# Antibody Fv variants against a Lysobacter host attachment protein

Target, host attachment protein from Lysobacter (possibly a single domain): MKTWILVADEAHARLFESERLDGELSEVADFVHPEAHHADRGHRDRLPRAHQSVGSARHGIEPRTSTEEKVTREFAAELSEFLNEARVAHRYDHLVLMAAPAFLGSVRSELDPQVARMVTHALDKQITDASVDRIRDELRHLH

Starting Fv, numbered sequentially along each chain: VH: QVQLKESGPGLVAPSQSLSITCTVSGFSFLLSKIHWVRQPPGKGLEWLGVIGALGDTDYNSALMSRLSINRDNSKSQVFLKLNSLQTDDTAIYYCARKMVRKKGYLKYWGQGTLVTVSA VL: DIQMTQSPASLSASVGETVTITCRASENIDRILAWYQHKQGKSPQLLVYNADTLLEGVPSRFSGSGSGTQFSLKINSLQPEDFGSYYCQHGYTPPWTFGGGTKLEIK

Computed backbone of the complex, before any changes:
């Protein structure tokens, strides 16, 4: 039985494989989403953008908010499509999701129903940058 | 911004092999399927094949004995190789990516690279 | 393999006219049919997907229709920028195939 563990946020996803939930983790892939970094930087630089509320009817806020939402939804959809292709190729039997809270919701909403049925655990954990040992520790607490 | 760019040899002799590189940016390459399409001069578009995120391929039936598609994830590149070239392999070669979550449609295209097969 | 038969192969029309291009699939492809515009020296551009859905930014004078094996692209009130080649394409199952194309020329 192969379990895939997806650890992700809106900018980064790491994929691990394990034969047993409490066994060794092998890193399968590391996905970086360049578009998410631009949207994230724009958000952090937006404190002076309160003036955008004045122009919101003309695209000031809506295009930027819509762009950020589109980028996040696109990444979640790309991950979902990949997971479904891997399911069809019999690359995993079970799926564990660990993602930042808002992104976990996005990923789950984009999953193919057949992939969704393979999810055994979905955890609100923002640990995309964590060590393999930390990720293993989180898996050991699943019972 | 999604971008794809083809790089090819330009001129190649018959019976040799063609190799074209597609370099992508502005989206998650590792999650993407990349398609190849060509257009011979004065003729229509011809789908050549696709390589998926896991390296699986599907090819045009008429070309599958001569065609291979490979990817190098560390460089964000996909490679098209066509062996045993003939003059009717002269064409503009494109790489393309489909719409996410939409089946069967190519939204993002490279600008194309002309390959001429002549002695 | 699924064959796409596109008609006509060429078409001459004047600015302001309405034209229709047809595409027949050799097997049922549901609605998984796209239309592309391809101008000389440019990359193909997706116009219509899912048989009748316009890509964002495509002028509303374009419309697609059909399902199963019969499809059409209609261009109302032709503009100078509409002249070029048009292709249908199924993406139902690999291998994907294009129609033979329709060259739309100014009369």
């Amino acid at each position: 039985m192969k379990t895939w563990i997806l650890v992700a946020d809106e900018a980064h996803a790491r994929l691990f494989e394990s034969e047993r939930l409490d066994g060794e983790l092998s890193e399968v892939a590391d996905f970086v989403h360049p578009e998410a970094h631009h949207a994230d930087r724009g958000h952090r630089d937006r404190l002076p953008r309160a003036h955008q509320s004045v122009g919101s009817a003309r695209h000031g806020i809506e295009p930027r908010t819509s762009t950020e939402e589109k980028v996040t939804r696109e990444f979640a959809a790309e991950l979902s499509e990949f997971l479904n292709e891997a399911r069809v190729a019999h690359r995993y039997d079970h799926l564990v999701l660990m993602a930042a809270p808002a992104f976990l919701g996005s990923v789950r909403s984009e999953l193919d129903p057949q992939v969704a049925r393979m999810v055994t655990h979905a955890l609100d954990k923002q640990i995309t940058d964590a060590s393999v040992d930390r990720i293993r520790d989180e898996l050991r607490h699943l019972h | 911004q999604v971008q794809l760019k083809e790089s090819g040899p330009g001129l190649v002799a018959p019976s040799q092999s063609l190799s074209i590189t597609c370099t992508v940016s502005g989206f998650s390459f590792l999650l993407s399927k990349i398609h190849w399409v060509r257009q011979p001069p004065g003729k229509g578009l011809e789908w050549l094949g696709v390589i998926g995120a896991l390296g699986d391929t599907d090819y045009n039936s008429a070309l599958m004995s001569r065609l291979s598609i490979n990817r190098d994830n560390s460089k964000s590149q996909v490679f098209l190789k066509l062996n045993s070239l003939q003059t009717d392999d002269t064409a503009i070669y494109y790489c393309a990516r489909k719409m996410v979550r939409k089946k069967g449609y190519l939204k993002y295209w490279g600008q194309g690279t002309l390959v001429t097969v002549s002695a | 393999d699924i064959q796409m038969t596109q008609s006509p192969a060429s078409l001459s029309a004047s600015v302001g006219e309405t034209v229709t291009i047809t595409c027949r699939a050799s097997e049922n492809i549901d609605r998984i049919l796209a239309w592309y515009q391809h101008k000389q020296g440019k990359s193909p551009q997706l116009l219509v997907y899912n048989a009748d859905t316009l890509l964002e930014g495509v002028p509303s004078r374009f419309s697609g229709s059909g399902s199963g094996t019969q499809f059409s692209l209609k261009i109302n009130s032709l503009q100078p920028e509409d002249f070029g080649s048009y292709y249908c394409q199924h993406g139902y199952t690999p291998p994907w195939t294009f129609g033979g194309g329709t060259k739309l020329e100014i009369k």

All structures and effects on binding are computed, and none has been tested experimentally.

## Trial 1: VH K102H

For the VH K102H variant, predicted affinity improves. In CDR-H3, lysine makes no stable target contact, and histidine only grazes target E81. VH L54 also trades contact with target R91 for E85. These small shifts do not clearly explain the gain. The variant becomes the parent.

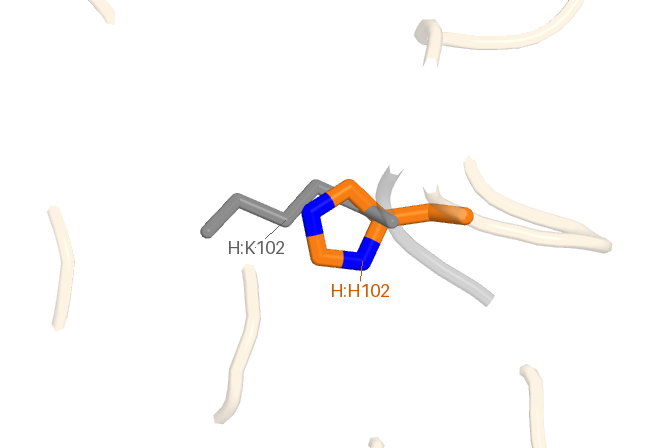
VH K102H, with the old side chain gray and the new one orange; target residues, blue in close-ups, are too distant to appear. Here and below, any dashes link polar atoms that lie close in one sampled model; the description keeps to bonds found in a majority of the models.

## Trial 2: VH R101H

The predicted binding call for VH R101H is a loss. Both CDR-H3 side chains rest against target A77, but arginine's salt bridge to target E110 becomes a hydrogen bond. Histidine is shorter and mostly uncharged, which probably weakens this pairing. The parent keeps arginine.

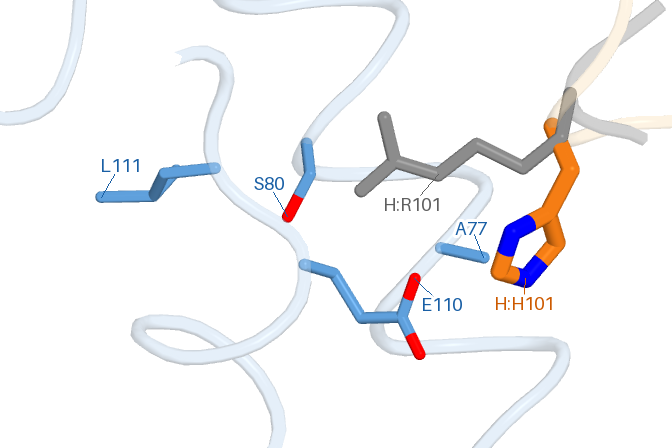
VH R101H with target A77, S80 and E110.

## Trial 3: VH L30F

According to the prediction, VH L30F makes the binder worse at holding the target. Leucine and phenylalanine at this CDR-H1 position both lie against target F31. The ring adds bulk without finding a new partner, though the contacts reveal no definite cause. The change is dropped.

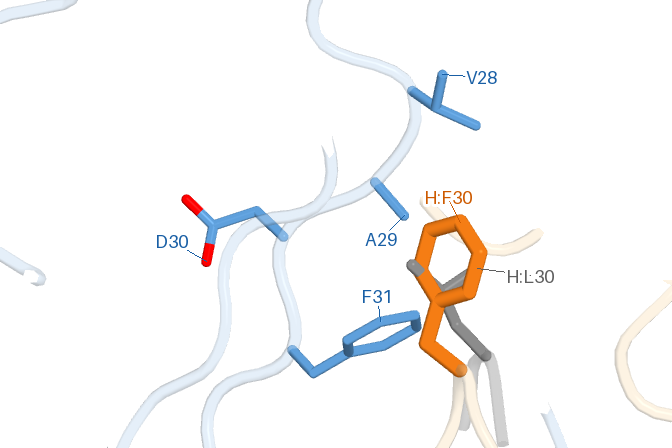
VH L30F with target D30 and F31.

## Trial 4: VH G26N

Predicted binding shows no clear direction with VH G26N. Glycine in CDR-H1 brushes target loop residue P34, and asparagine brushes E35 as well. These contacts seem too marginal to matter, and a new backbone hydrogen bond from VH R101 to target E81 brings no net gain. Glycine stays.

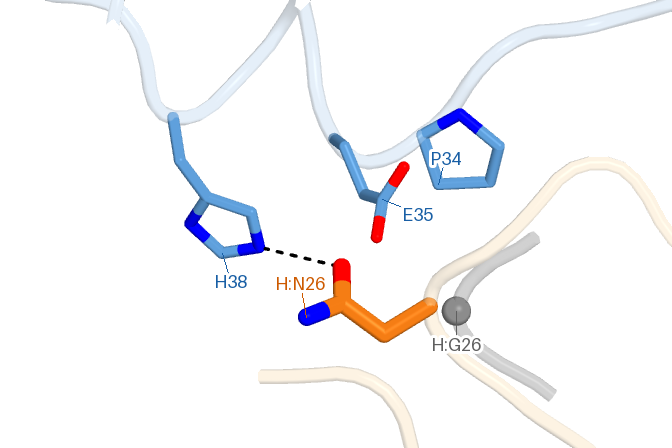
VH G26N with target P34 and E35.

## Trial 5: VH L30K

The modeled interface of VH L30K is likely better than the parent's. Lysine preserves leucine's contact with target F31 and adds a salt bridge to D30 and a hydrogen bond to its backbone. A long aliphatic stem with a charged tip appears to suit these adjacent aromatic and acidic strand residues. Elsewhere, the VH R101 backbone bonds to target E81, and VH D56 approaches the like-charged target E85. The change is carried forward.

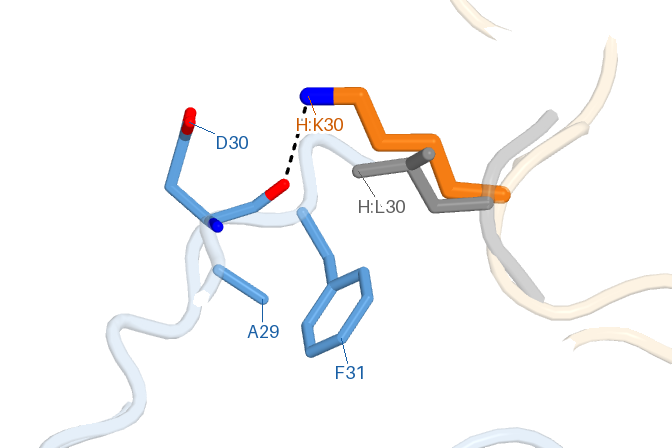
VH L30K with target D30 and F31.

## Trial 6: VH S28T

VH S28T is predicted to be affinity-neutral. Serine and threonine both hydrogen-bond from CDR-H1 to the backbone of target V32. Threonine also touches target F31 without evident benefit, suggesting that the shared hydroxyl is the useful feature. Serine stays.

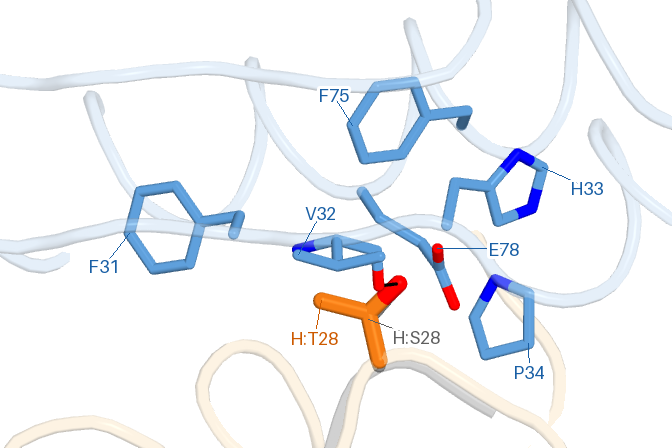
VH S28T with target F31 and V32.

## Trial 7: VH D56F

For the VH D56F variant, predicted affinity holds steady. Phenylalanine removes a CDR-H2 negative charge near target E85 and settles against A89, while VH R101 gains a hydrogen bond to the target R73 backbone. The contacts look favorable and leave the flat result unexplained. The parent is unchanged.

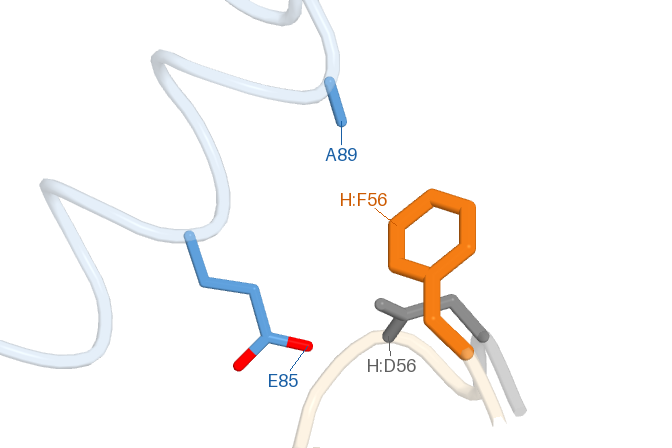
VH D56F with target E85 and A89.

## Trial 8: VH L31Y

The predicted binding call for VH L31Y is a large loss. Leucine in CDR-H1 nestles among target F31, F75, E78, L79 and F82, a largely hydrophobic patch where strand meets helix. With tyrosine, no reliable binding arrangement emerges, so its contacts are unknown. The large, polar-tipped ring may fit poorly. Leucine is retained.

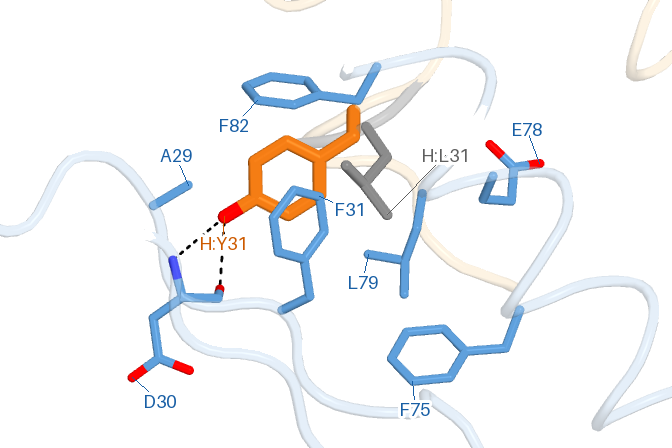
VH L31Y with target F31, F75, E78, L79 and F82.

## Trial 9: VH V100Y

According to the prediction, VH V100Y makes the binder much worse at holding the target. Valine in CDR-H3 sits against target helix residues A77 and E78. Tyrosine touches E74 and E78 but leaves A77, and the VH R101 backbone loses its bond to target E81. The ring may keep the loop from seating closely. Valine stays.

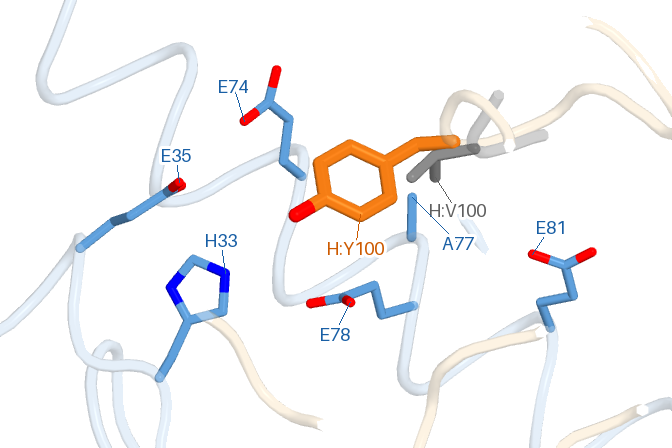
VH V100Y with target E74, A77, E78 and E81.

## Trial 10: VH L31V

Predicted binding moves sharply downward with VH L31V. Leucine's contacts around target F75, L79 and F82 give way to a complex too uncertain to interpret. Valine is also hydrophobic but shorter and branched nearer the backbone. Together with the tyrosine result, this suggests a need for leucine's particular shape. The change is discarded.

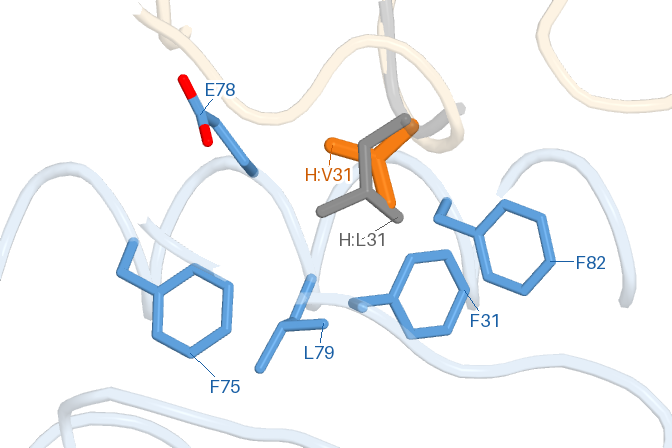
VH L31V with target F31, F75, E78, L79 and F82.

## Trial 11: VH S32H

The modeled interface of VH S32H is likely better than the parent's. Serine in CDR-H1 has no persistent target contact, whereas histidine lies against target E78 and hydrogen-bonds to it. The longer reach of a side chain able to donate a hydrogen bond plausibly explains the gain. VH R101 also bonds to the target R73 backbone, and VH D56 no longer sits near target E85. This variant becomes the parent.

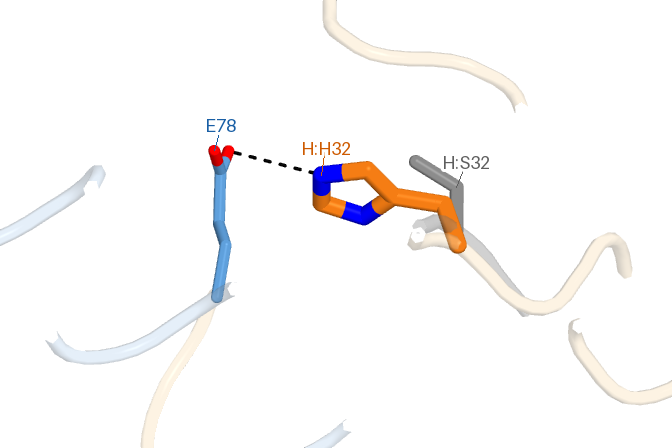
VH S32H with target E78.

## Trial 12: VH R101K

VH R101K is predicted to be affinity-neutral. Lysine keeps the salt bridge to target E110, the contact with A77 and the backbone bond to E81, and likewise sits near the positive R73. The hydrogen bond to the R73 backbone disappears, as does a salt bridge between VL E56 and target K70, at no apparent cost. Given the loss with histidine, a long cationic side chain seems to be what counts. Arginine stays.

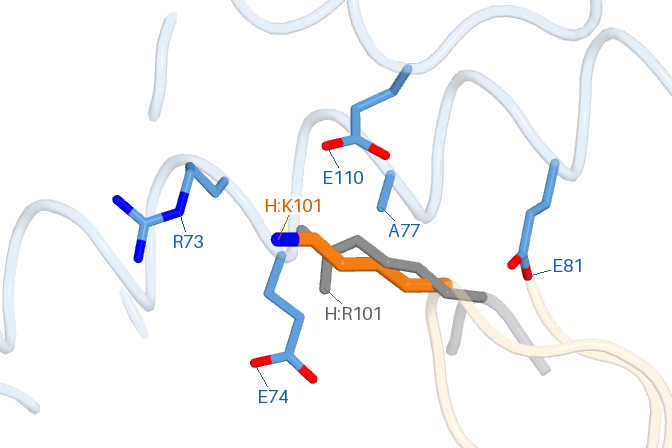
VH R101K with target R73, A77, E81 and E110.

## Trial 13: VH L31F

For the VH L31F variant, predicted affinity declines steeply. Phenylalanine touches the same target residues as leucine, but neighboring VH K30 loses its salt bridge to target D30. The ring may displace CDR-H1, again suggesting that shape matters beyond hydrophobicity. The parent keeps leucine.

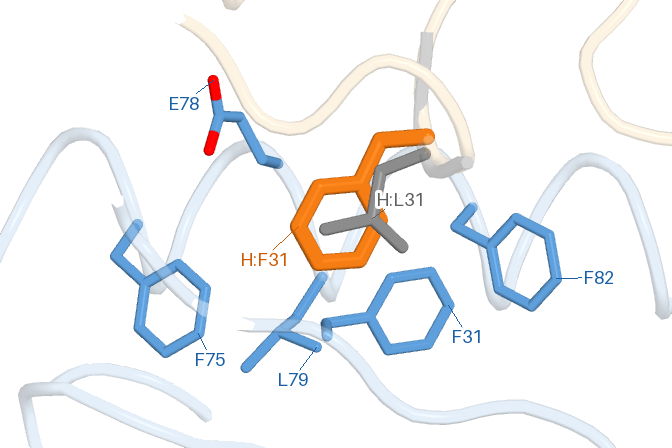
VH L31F with target F31, F75, E78, L79 and F82.

## Trial 14: VH F27L

The predicted binding call for VH F27L is a loss. Both residues only skim target P34, so direct contacts do not explain it, although VH D56 returns close to target E85. Phenylalanine here often supports the CDR-H1 conformation, which leucine may do less well. The change is not kept.

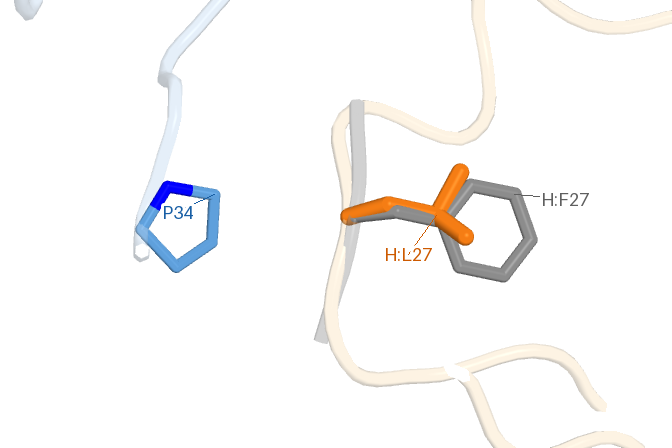
VH F27L with target P34.

## Trial 15: VH R97H

According to the prediction, VH R97H makes the binder far worse at holding the target. Arginine at the base of CDR-H3 forms a salt bridge with target E78, whereas histidine makes no lasting contact, probably lacking the reach and charge. VH S28 gains a hydrogen bond to E78, but the links from VH R101 to target R73 and from VL E56 to target K70 are lost. Arginine is retained.

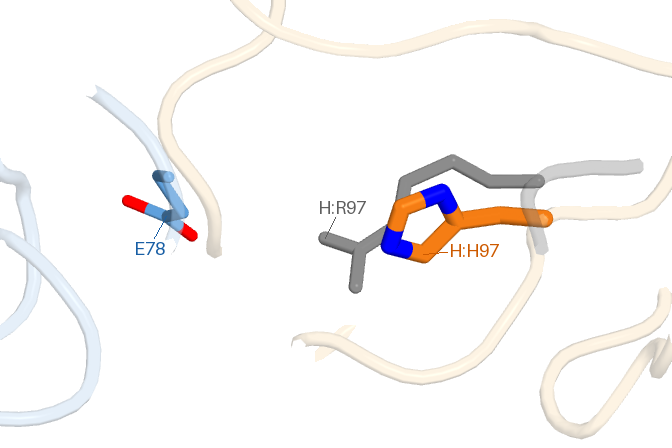
VH R97H with target E78.

## Trial 16: VH V100W

Predicted binding moves strongly downward with VH V100W. Valine in this parent contacts target E74, A77 and E78. Tryptophan trades E74 for E81 and hydrogen-bonds to E78, as does VH S28. However, VH R101 loses its bond to the target R73 backbone, and VH D56 nears target E85. As with tyrosine, bulk may unseat the loop despite new contacts. Valine stays.

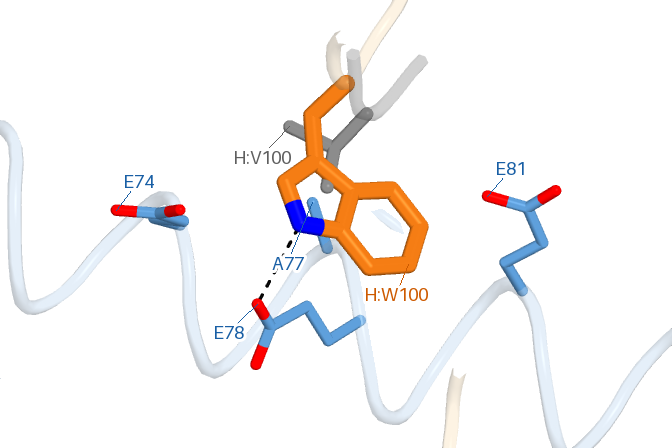
VH V100W with target E74, A77, E78 and E81.

## Final design: VH L30K+S32H+K102H

The best design comes from trial 11 and is predicted to bind far better than the starting Fv, with a confidently modeled interface.

Final sequence: VH: QVQLKESGPGLVAPSQSLSITCTVSGFSFKLHKIHWVRQPPGKGLEWLGVIGALGDTDYNSALMSRLSINRDNSKSQVFLKLNSLQTDDTAIYYCARKMVRHKGYLKYWGQGTLVTVSA VL: DIQMTQSPASLSASVGETVTITCRASENIDRILAWYQHKQGKSPQLLVYNADTLLEGVPSRFSGSGSGTQFSLKINSLQPEDFGSYYCQHGYTPPWTFGGGTKLEIK

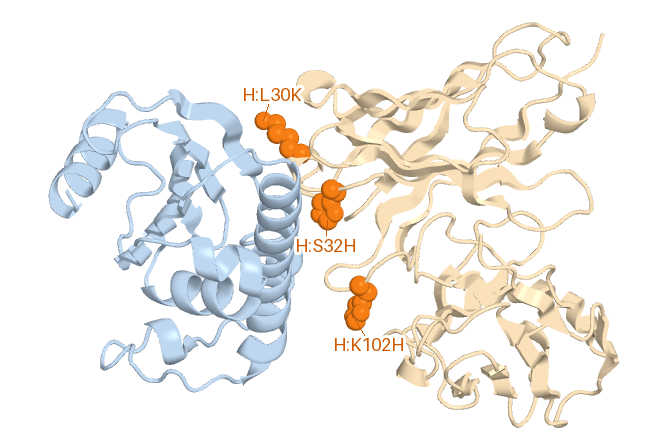
The final complex, with the target pale blue, the binder pale orange and the changed side chains as orange spheres.

## What the target wants

The predictions favor a closely fitted hydrophobic center flanked by partners for the target's acidic residues. Leucine suits VH 31, against target F31, F75, L79 and F82, and compact valine suits VH 100, against target A77 and E78. VH A53 and L54 also cover target F82, though neither is varied here.

Long cationic side chains are favored at VH 30 for target D30, at VH 97 for E78, and at VH 101 for E110, where arginine or lysine serves. VH K98 pairs with target E81 and VL E56 with target K70, both without a direct test. Histidine is preferred at VH 32, where it bonds to target E78, and at VH 102, for unclear reasons. Either serine or threonine at VH 28 engages the target V32 backbone.

The models disfavor aromatic rings at VH 30, 31 and 100, valine at VH 31, leucine at VH 27, and histidine in place of the salt-bridging arginines. Additional light contacts at VH 26, 28 and 56 bring no predicted benefit.